User: The target is a bacterial 2Fe-2S ferredoxin-type domain-containing protein, and the binder is an 85-residue minibinder.

Target: MIKTPVRVKTFKINDMDVTGKSNSTILEVANEHQIKIPTLCYLEGLSCVGACRMCLVEVKGSDKLIPACTSKIKEGMEVITHSPLVENHRKMILSMMI

Starting design: DAERRFRRFKRLARRRFRRIKRAARRGDFRRVYRLARRTYFEIMRYFQYMRRNGGKYAEKARRFYDDFMQEFFRFLIRNLLKRLQ

In silico complex, binder last:
């Protein structure tokens, strides 16, 4: 029997209200809600733990992109997974794969 | 040791970016693209090495990497992306 409640945080991804365990990453919560955030987990010689920057997302109120795979959720944050800035980063990375 | 590894990481990243900036100033955008691709993978691999072997400097390396790559991609998007489209 759990003696203390599991701590959770409520926030938004693409205007959808979501809830995740307080120590979860944005990517983990997105996956639980079937929201796709691209990653490059299978590139030879690479580890996809925030290094590739394909999993970058935008947070409203910030002009900096953060990696969803290593960034912890915060109460009330508003995550955008497909903004123009995010898409340009992904396009640039994909162009370097060729 | 970890401090020396971190100093090396920063020096390498900065040196690579300077080469890319020089190529862009000369208008040699094929060279910018080739150097950028090499730099992206090289610095990413070095960062992963720092995560495994950086000890107390692993977090400093992560912060440096995030800042470096944000500037790096801003530069590449400005100088290359429209040319690739």
């Amino acid at each position: 029997m759990i003696k203390t409640p599991v701590r959770v945080k409520t926030f938004k991804i693409n205007d959808m209200d979501v809830t995740g365990k307080s120590n979860s990453t944005i990517l983990e919560v997105a996956n639980e809600h079937q929201i796709k955030i691209p990653t490059l987990c299978y590139l030879e010689g690479l580890s996809c733990v925030g290094a590739c920057r394909m999993c970058l997302v935008e947070v409203k109120g910030s002009d900096k992109l953060i990696p969803a795979c290593t960034s912890k959720i915060k109460e009330g944050m508003e995550v955008i997974t497909h903004s123009p800035l995010v898409e340009n980063h992904r396009k640039m990375i994909l162009s370097m794969m060729i | 040791d970890a401090e020396r590894r971190f100093r090396r990481f920063k020096r390498l990243a900065r040196r690579r970016f300077r080469r890319i900036k020089r190529a862009a100033r000369r208008g040699d955008f094929r060279r910018v693209y080739r150097l950028a691709r090499r730099t992206y993978f090289e610095i990413m691999r070095y960062f992963q090495y720092m995560r495994r072997n950086g000890g107390k400097y692993a977090e400093k390396a992560r912060r440096f990497y995030d800042d470096f790559m944000q500037e790096f991609f801003r530069f590449l998007i400005r100088n290359l992306l429209k040319r690739l489209q």

How does the binder sit?

Model: Its second and third helices form the interface. From the second, Tyr40 hydrogen-bonds to the backbone of target Cys52, and Met44 lies against target Leu46, Ala51 and Cys52. From the third, Phe73, Leu76, Ile77 and Leu80 cover the target's helical stretch from Asn88 to Met96. All structures here, and all verdicts on binding, are computed rather than measured.

User: Each step makes swaps in the binder's best design so far, the reference. Give me a call on Phe41Met: keep, cut, or indifferent?

Model: Indifferent; predicted binding is flat, so the reference stays. Phenylalanine touches target Leu46 and Met97, while methionine holds only Met97. The ring seems dispensable.

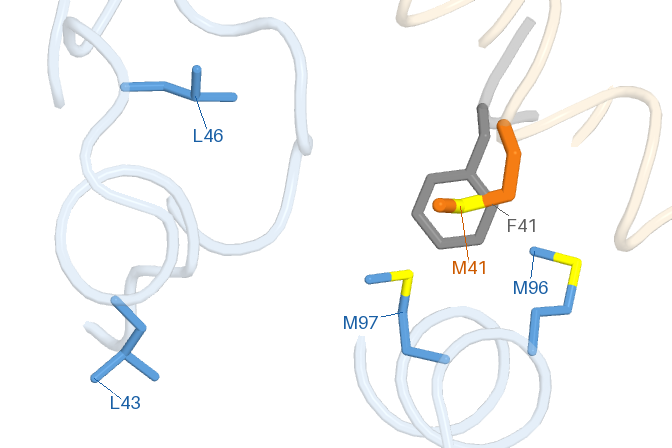
Phe41Met near target Leu46 and Met97, with the old side chain gray, the new one orange and target residues blue. The close-ups each come from a single predicted structure, whose polar contacts are dashed; the description keeps to bonds found in a majority of the models.

User: Do Gln48Arg, Phe73Ala and Leu81Pro together sacrifice binding strength?

Model: Yes, predicted strength drops. Of Phe73's broad patch, alanine reaches only target His89. Pro81, a poor helix former, lets go of target Asn88 and Lys91, and Arg48 trades a hydrogen bond to target Ser47 for contact with Ala51. Lost packing is a plausible cause.

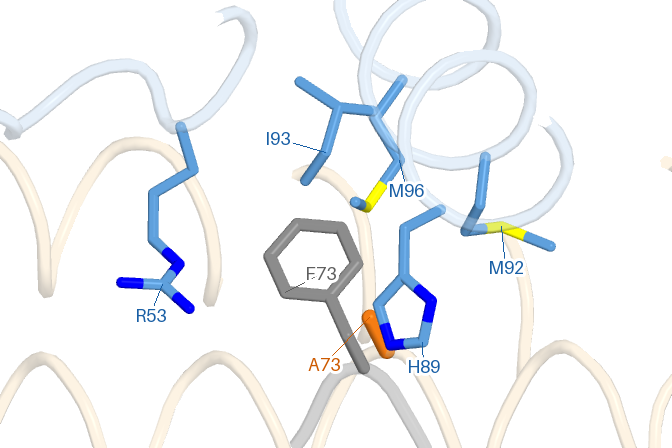
Phe73Ala with target Arg53, His89, Met92, Ile93 and Met96.

User: Does the binder bind better with Tyr33Phe, Tyr40Phe and Leu76Glu?

Model: No, it is predicted to bind far worse. Removing the hydroxyls at 33 and 40 costs hydrogen bonds to the backbone of target Ser95 and Cys52. Glu76 brings charge against target Met92 and loses Met96. Any of these could hurt.

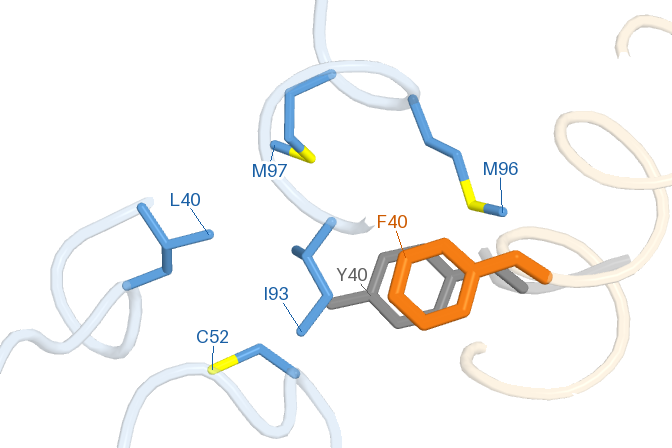
Tyr40Phe with target Cys52, Ile93 and Met96.

User: Does the variant with Met44Val, Asp66Glu and Gln70Arg bind more tightly than the reference?

Model: No, far less tightly by prediction, and no reliable bound arrangement emerges. Valine may be too short to replace Met44's packing, and Arg70 would add positive charge near target Arg53 and Lys64, but neither idea is tested alone.

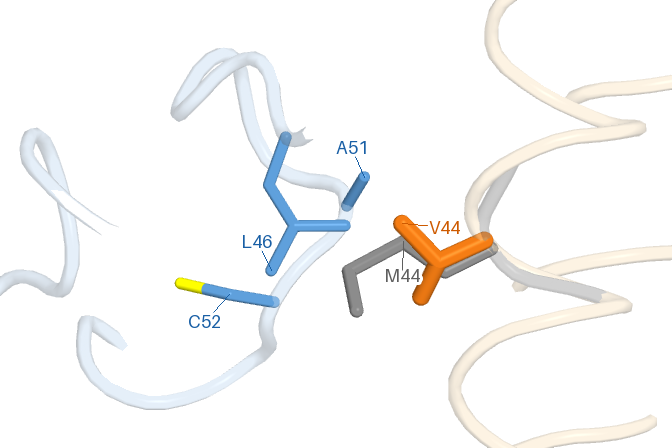
Met44Val laid onto the reference's pose, near target Leu46, Ala51 and Cys52.

User: Is the variant with Arg51Ile, Gln70Trp and Leu76Trp going to bind worse?

Model: Yes, worse in the model. Trp70 gains contact with target Asp63, Lys64 and Leu65, and Trp76 keeps both target methionines, but Ile51 only grazes target Val49. Binder Phe73 also loses target Arg53, Ile93 and Met96, so the bulky rings may disturb the neighboring fit.

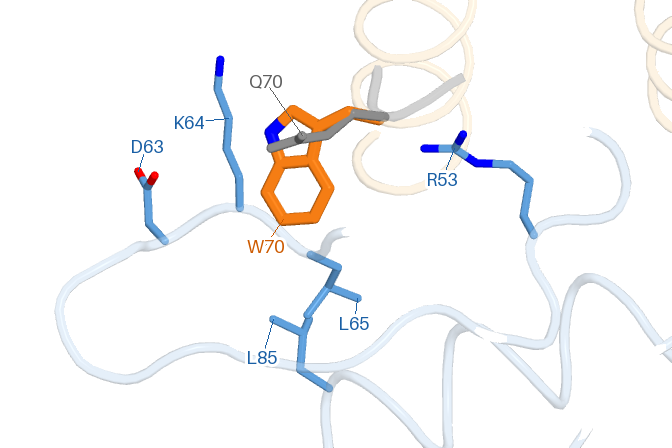
Gln70Trp with target Asp63, Lys64 and Leu65.

User: Tell me whether Tyr40Gln leaves binding better or worse.

Model: Far worse, the prediction says, with no trustworthy placement of the binder. Tyrosine bonds to the backbone of target Cys52 while resting on Met96. Glutamine can hydrogen-bond too, but probably lacks the reach and flat surface to do both jobs.

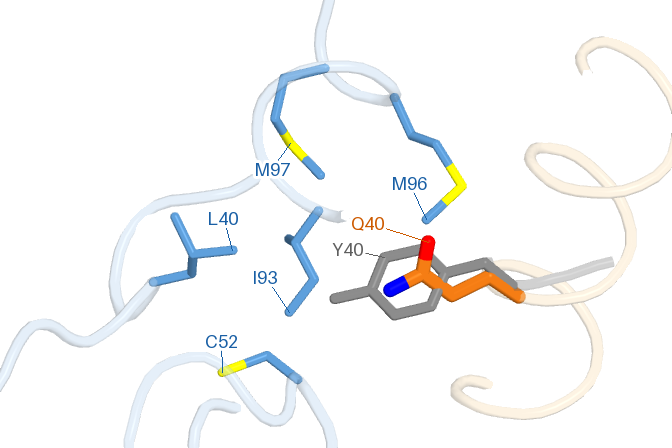
Tyr40Gln laid onto the reference's pose, near target Cys52 and Met96.

User: Your call on Tyr40Asn, Met44Asn and Gln70Asn?

Model: Cut; predicted binding worsens. Asn40 still touches target Met96 but loses the Cys52 bond, and Asn44 gives up methionine's packing, just brushing target Gly50. Position 70 stays peripheral. The asparagines at 40 and 44 look too short for this surface.

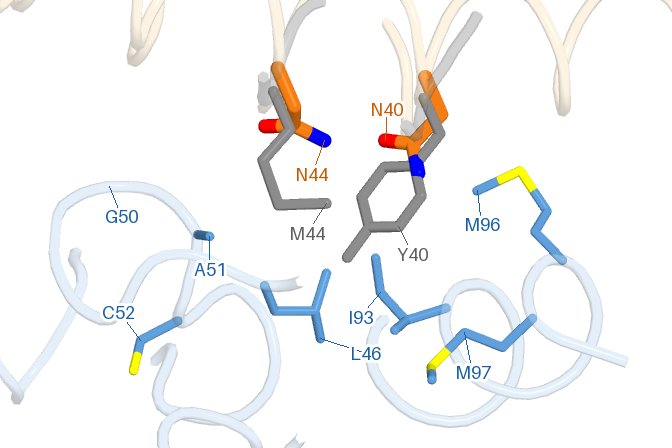
Tyr40Asn and Met44Asn with target Gly50, Ala51, Cys52 and Met96.

User: Does Asp66Arg sacrifice strength?

Model: Yes, the predicted loss is large, and the model finds no convincing complex. Asp66 only skims target Arg53, but arginine would put like charges side by side. Repulsion is a reasonable inference.

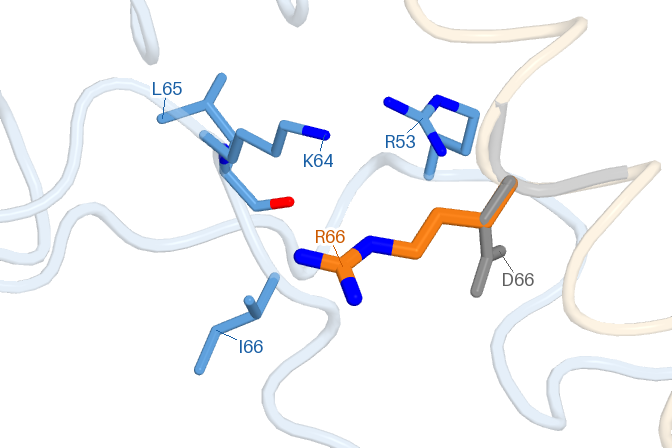
Asp66Arg laid onto the reference's pose, near target Arg53.

User: Is binding better with Arg45Ala?

Model: No, computed binding is about the same, and the swap is not kept. Arg45 hardly meets target Gly45 and alanine makes no lasting contact, which suggests a position outside the working interface.

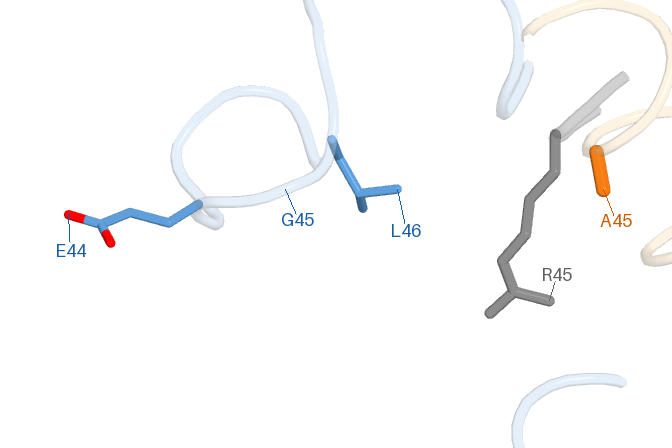
Arg45Ala near target Glu44, Gly45 and Leu46.

User: Does the Arg37Ala variant bind more tightly?

Model: No, it is expected to bind about as tightly, leaving the reference unchanged. Alanine touches target Met96 as arginine does, so the part nearest the backbone may be enough.

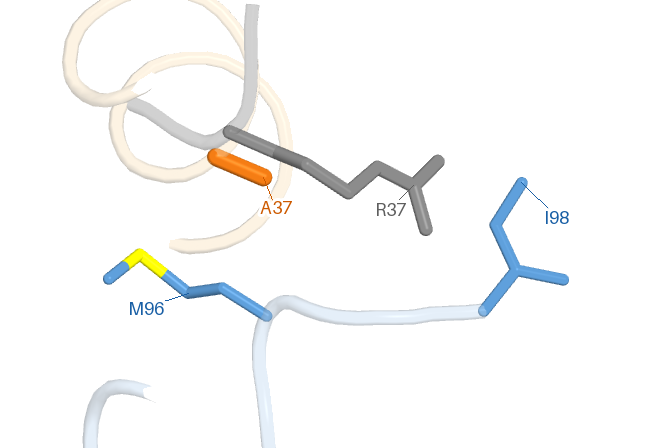
Arg37Ala with target Met96 and Ile98.

User: Is the Phe73Leu variant going to bind worse?

Model: No, it is predicted to bind better and becomes the reference. Leucine keeps target Arg53, His89 and Ile93 while releasing Met92 and Met96, and binder Asp66 forms a salt bridge with target Arg53. A smaller hydrophobic side chain may let the helix settle more comfortably. The bridge alone is unlikely to explain it, since it also appears in some losing variants.

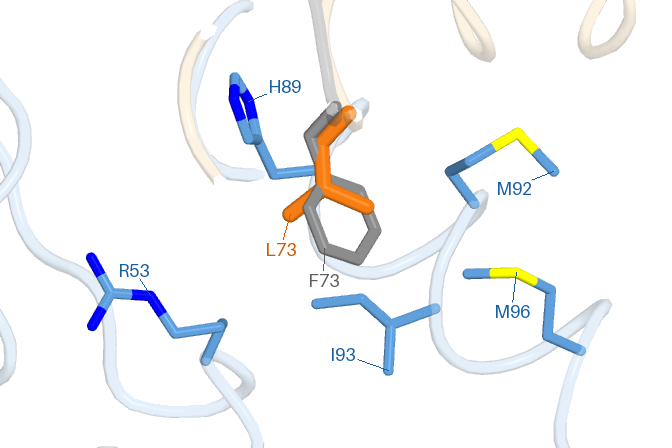
Phe73Leu with target Arg53, His89, Met92, Ile93 and Met96.

User: Do Tyr33Arg, Phe41Leu and Leu81Lys leave binding better or worse than this reference?

Model: Worse, as modelled. Arg33 loses the bond to target Ser95, and Leu41 keeps target Met97 but not Met96. Lys81 abandons leucine's packing on target Asn88, Lys91 and Met92, perhaps repelled by that lysine. The blame can't be divided.

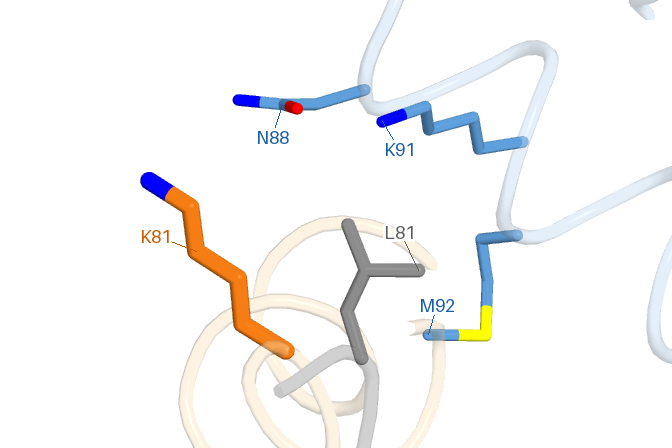
Leu81Lys with target Asn88, Lys91 and Met92.

User: Keep, cut, or indifferent on Met44Gln, Gln48Ile and Arg51Leu?

Model: Keep; predicted binding improves, and all three enter the reference. Gln44 stays against target Ala51 and adds a hydrogen bond to its backbone. Where the old residues at 48 and 51 made glancing contact, Ile48 meets target Leu46 and Ala51, and Leu51 meets target Val49. Binder Arg62 also bonds to that valine's backbone. The set seems to match greasy side chains while satisfying exposed backbone, though no one swap can claim the gain.

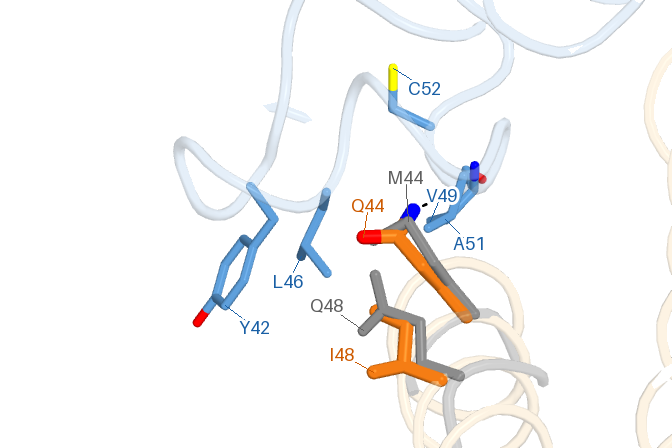
Met44Gln and Gln48Ile with target Leu46, Val49, Ala51 and Cys52.

User: Do Phe41Tyr, Gln44Ile and Leu51Arg sacrifice strength?

Model: Yes, computed strength falls. Tyr41 trades packing on target Met97 for a backbone bond, and Arg51 still touches target Val49. But isoleucine cannot make Gln44's bond to target Ala51, and binder Arg62 loses its bond too. Those polar links may matter.

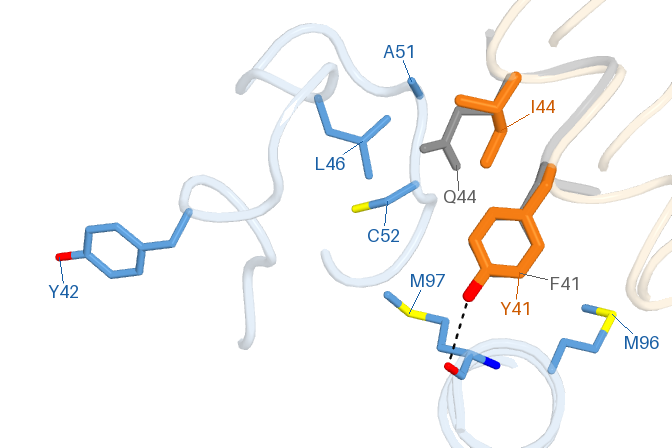
Gln44Ile and Phe41Tyr with target Ala51 and Met97.

User: Does the binder do better with Gln70Asp?

Model: No, about the same by prediction, so glutamine stays. Both residues lie against target Lys64, and the added negative charge yields no salt bridge.

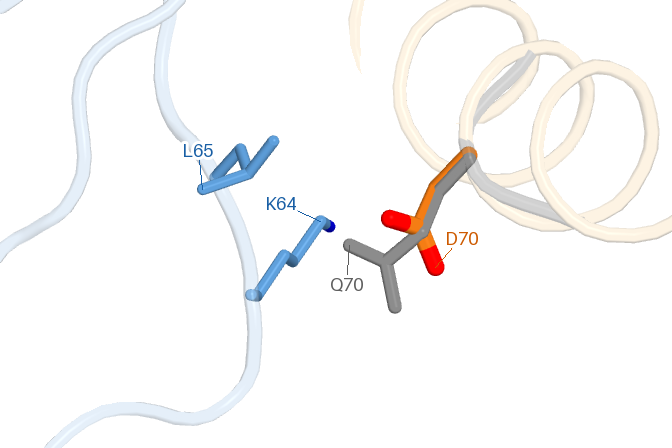
Gln70Asp with target Lys64 and Leu65.

User: Does the Leu73Phe variant bind more tightly?

Model: No, less tightly in the model. The ring regains target Met92 and Met96 but loses Arg53. Binder Tyr40 slips off target Ile93 and Met97, and binder Arg74 loses its bond to the backbone of target Asp63. Leucine wins in both backgrounds, possibly because the ring crowds its neighbors.

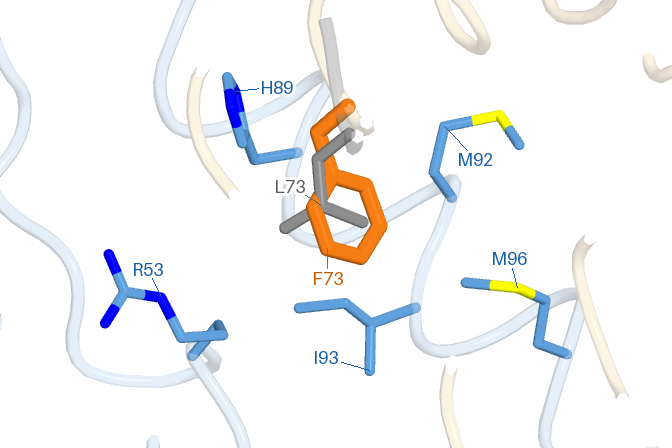
Leu73Phe with target Arg53, His89, Met92, Ile93 and Met96.

User: Is the variant with Asp66Glu, Arg74Lys and Leu84Phe going to bind worse?

Model: Yes, it is predicted to be worse. Glu66 loses the salt bridge to target Arg53, Lys74 loses the bond to target Asp63, and Phe84 finds no stable partner where leucine was already marginal. Preserving charge apparently doesn't preserve geometry.

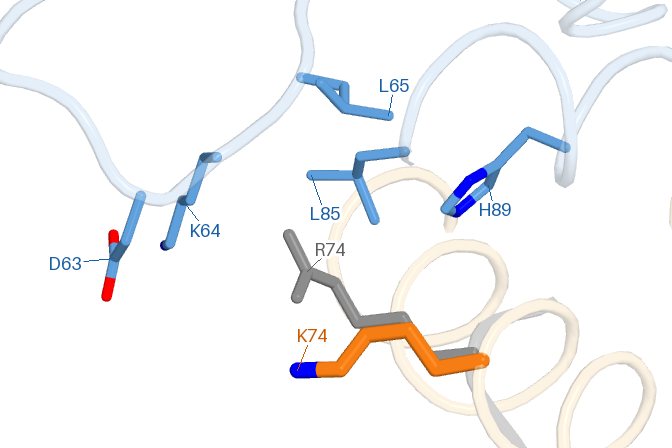
Arg74Lys with target Asp63 and His89.

User: Which design comes out best, and what does this target want?

Model: The best carries Met44Gln, Gln48Ile, Arg51Leu and Phe73Leu. It is predicted to bind far better than the start, with a confidently modelled interface.

Final design: DAERRFRRFKRLARRRFRRIKRAARRGDFRRVYRLARRTYFEIQRYFIYMLRNGGKYAEKARRFYDDFMQEFLRFLIRNLLKRLQ

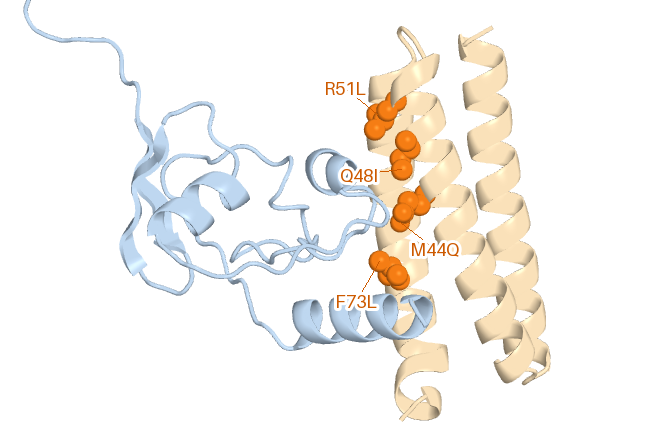
The final complex, target pale blue and binder pale orange, with side chains that differ from the start as orange spheres.

The predictions favor hydrophobic packing surrounded by hydrogen bonds to the target's backbone. On the binder's second helix, that means tyrosine at 40, reaching target Cys52 and Met96, and, as a set, glutamine at 44 with aliphatic residues at 48 and 51 along target Leu46 to Ala51. On the third, they favor leucine at 73 and aspartate at 66 facing target Arg53. Leu76, Ile77, Leu80 and Leu81 cover the target helix around Met92, while Tyr33, Arg62, Tyr65 and Arg74 supply further backbone bonds.

Binder positions 37, 41, 45 and 70 tolerate the single swaps tried. The predictions disfavor glutamine at 40, arginine at 66 and phenylalanine at 73. More tentatively, since these come in groups, they argue against short side chains at 44, alanine at 73 and charged residues at 76 or 81.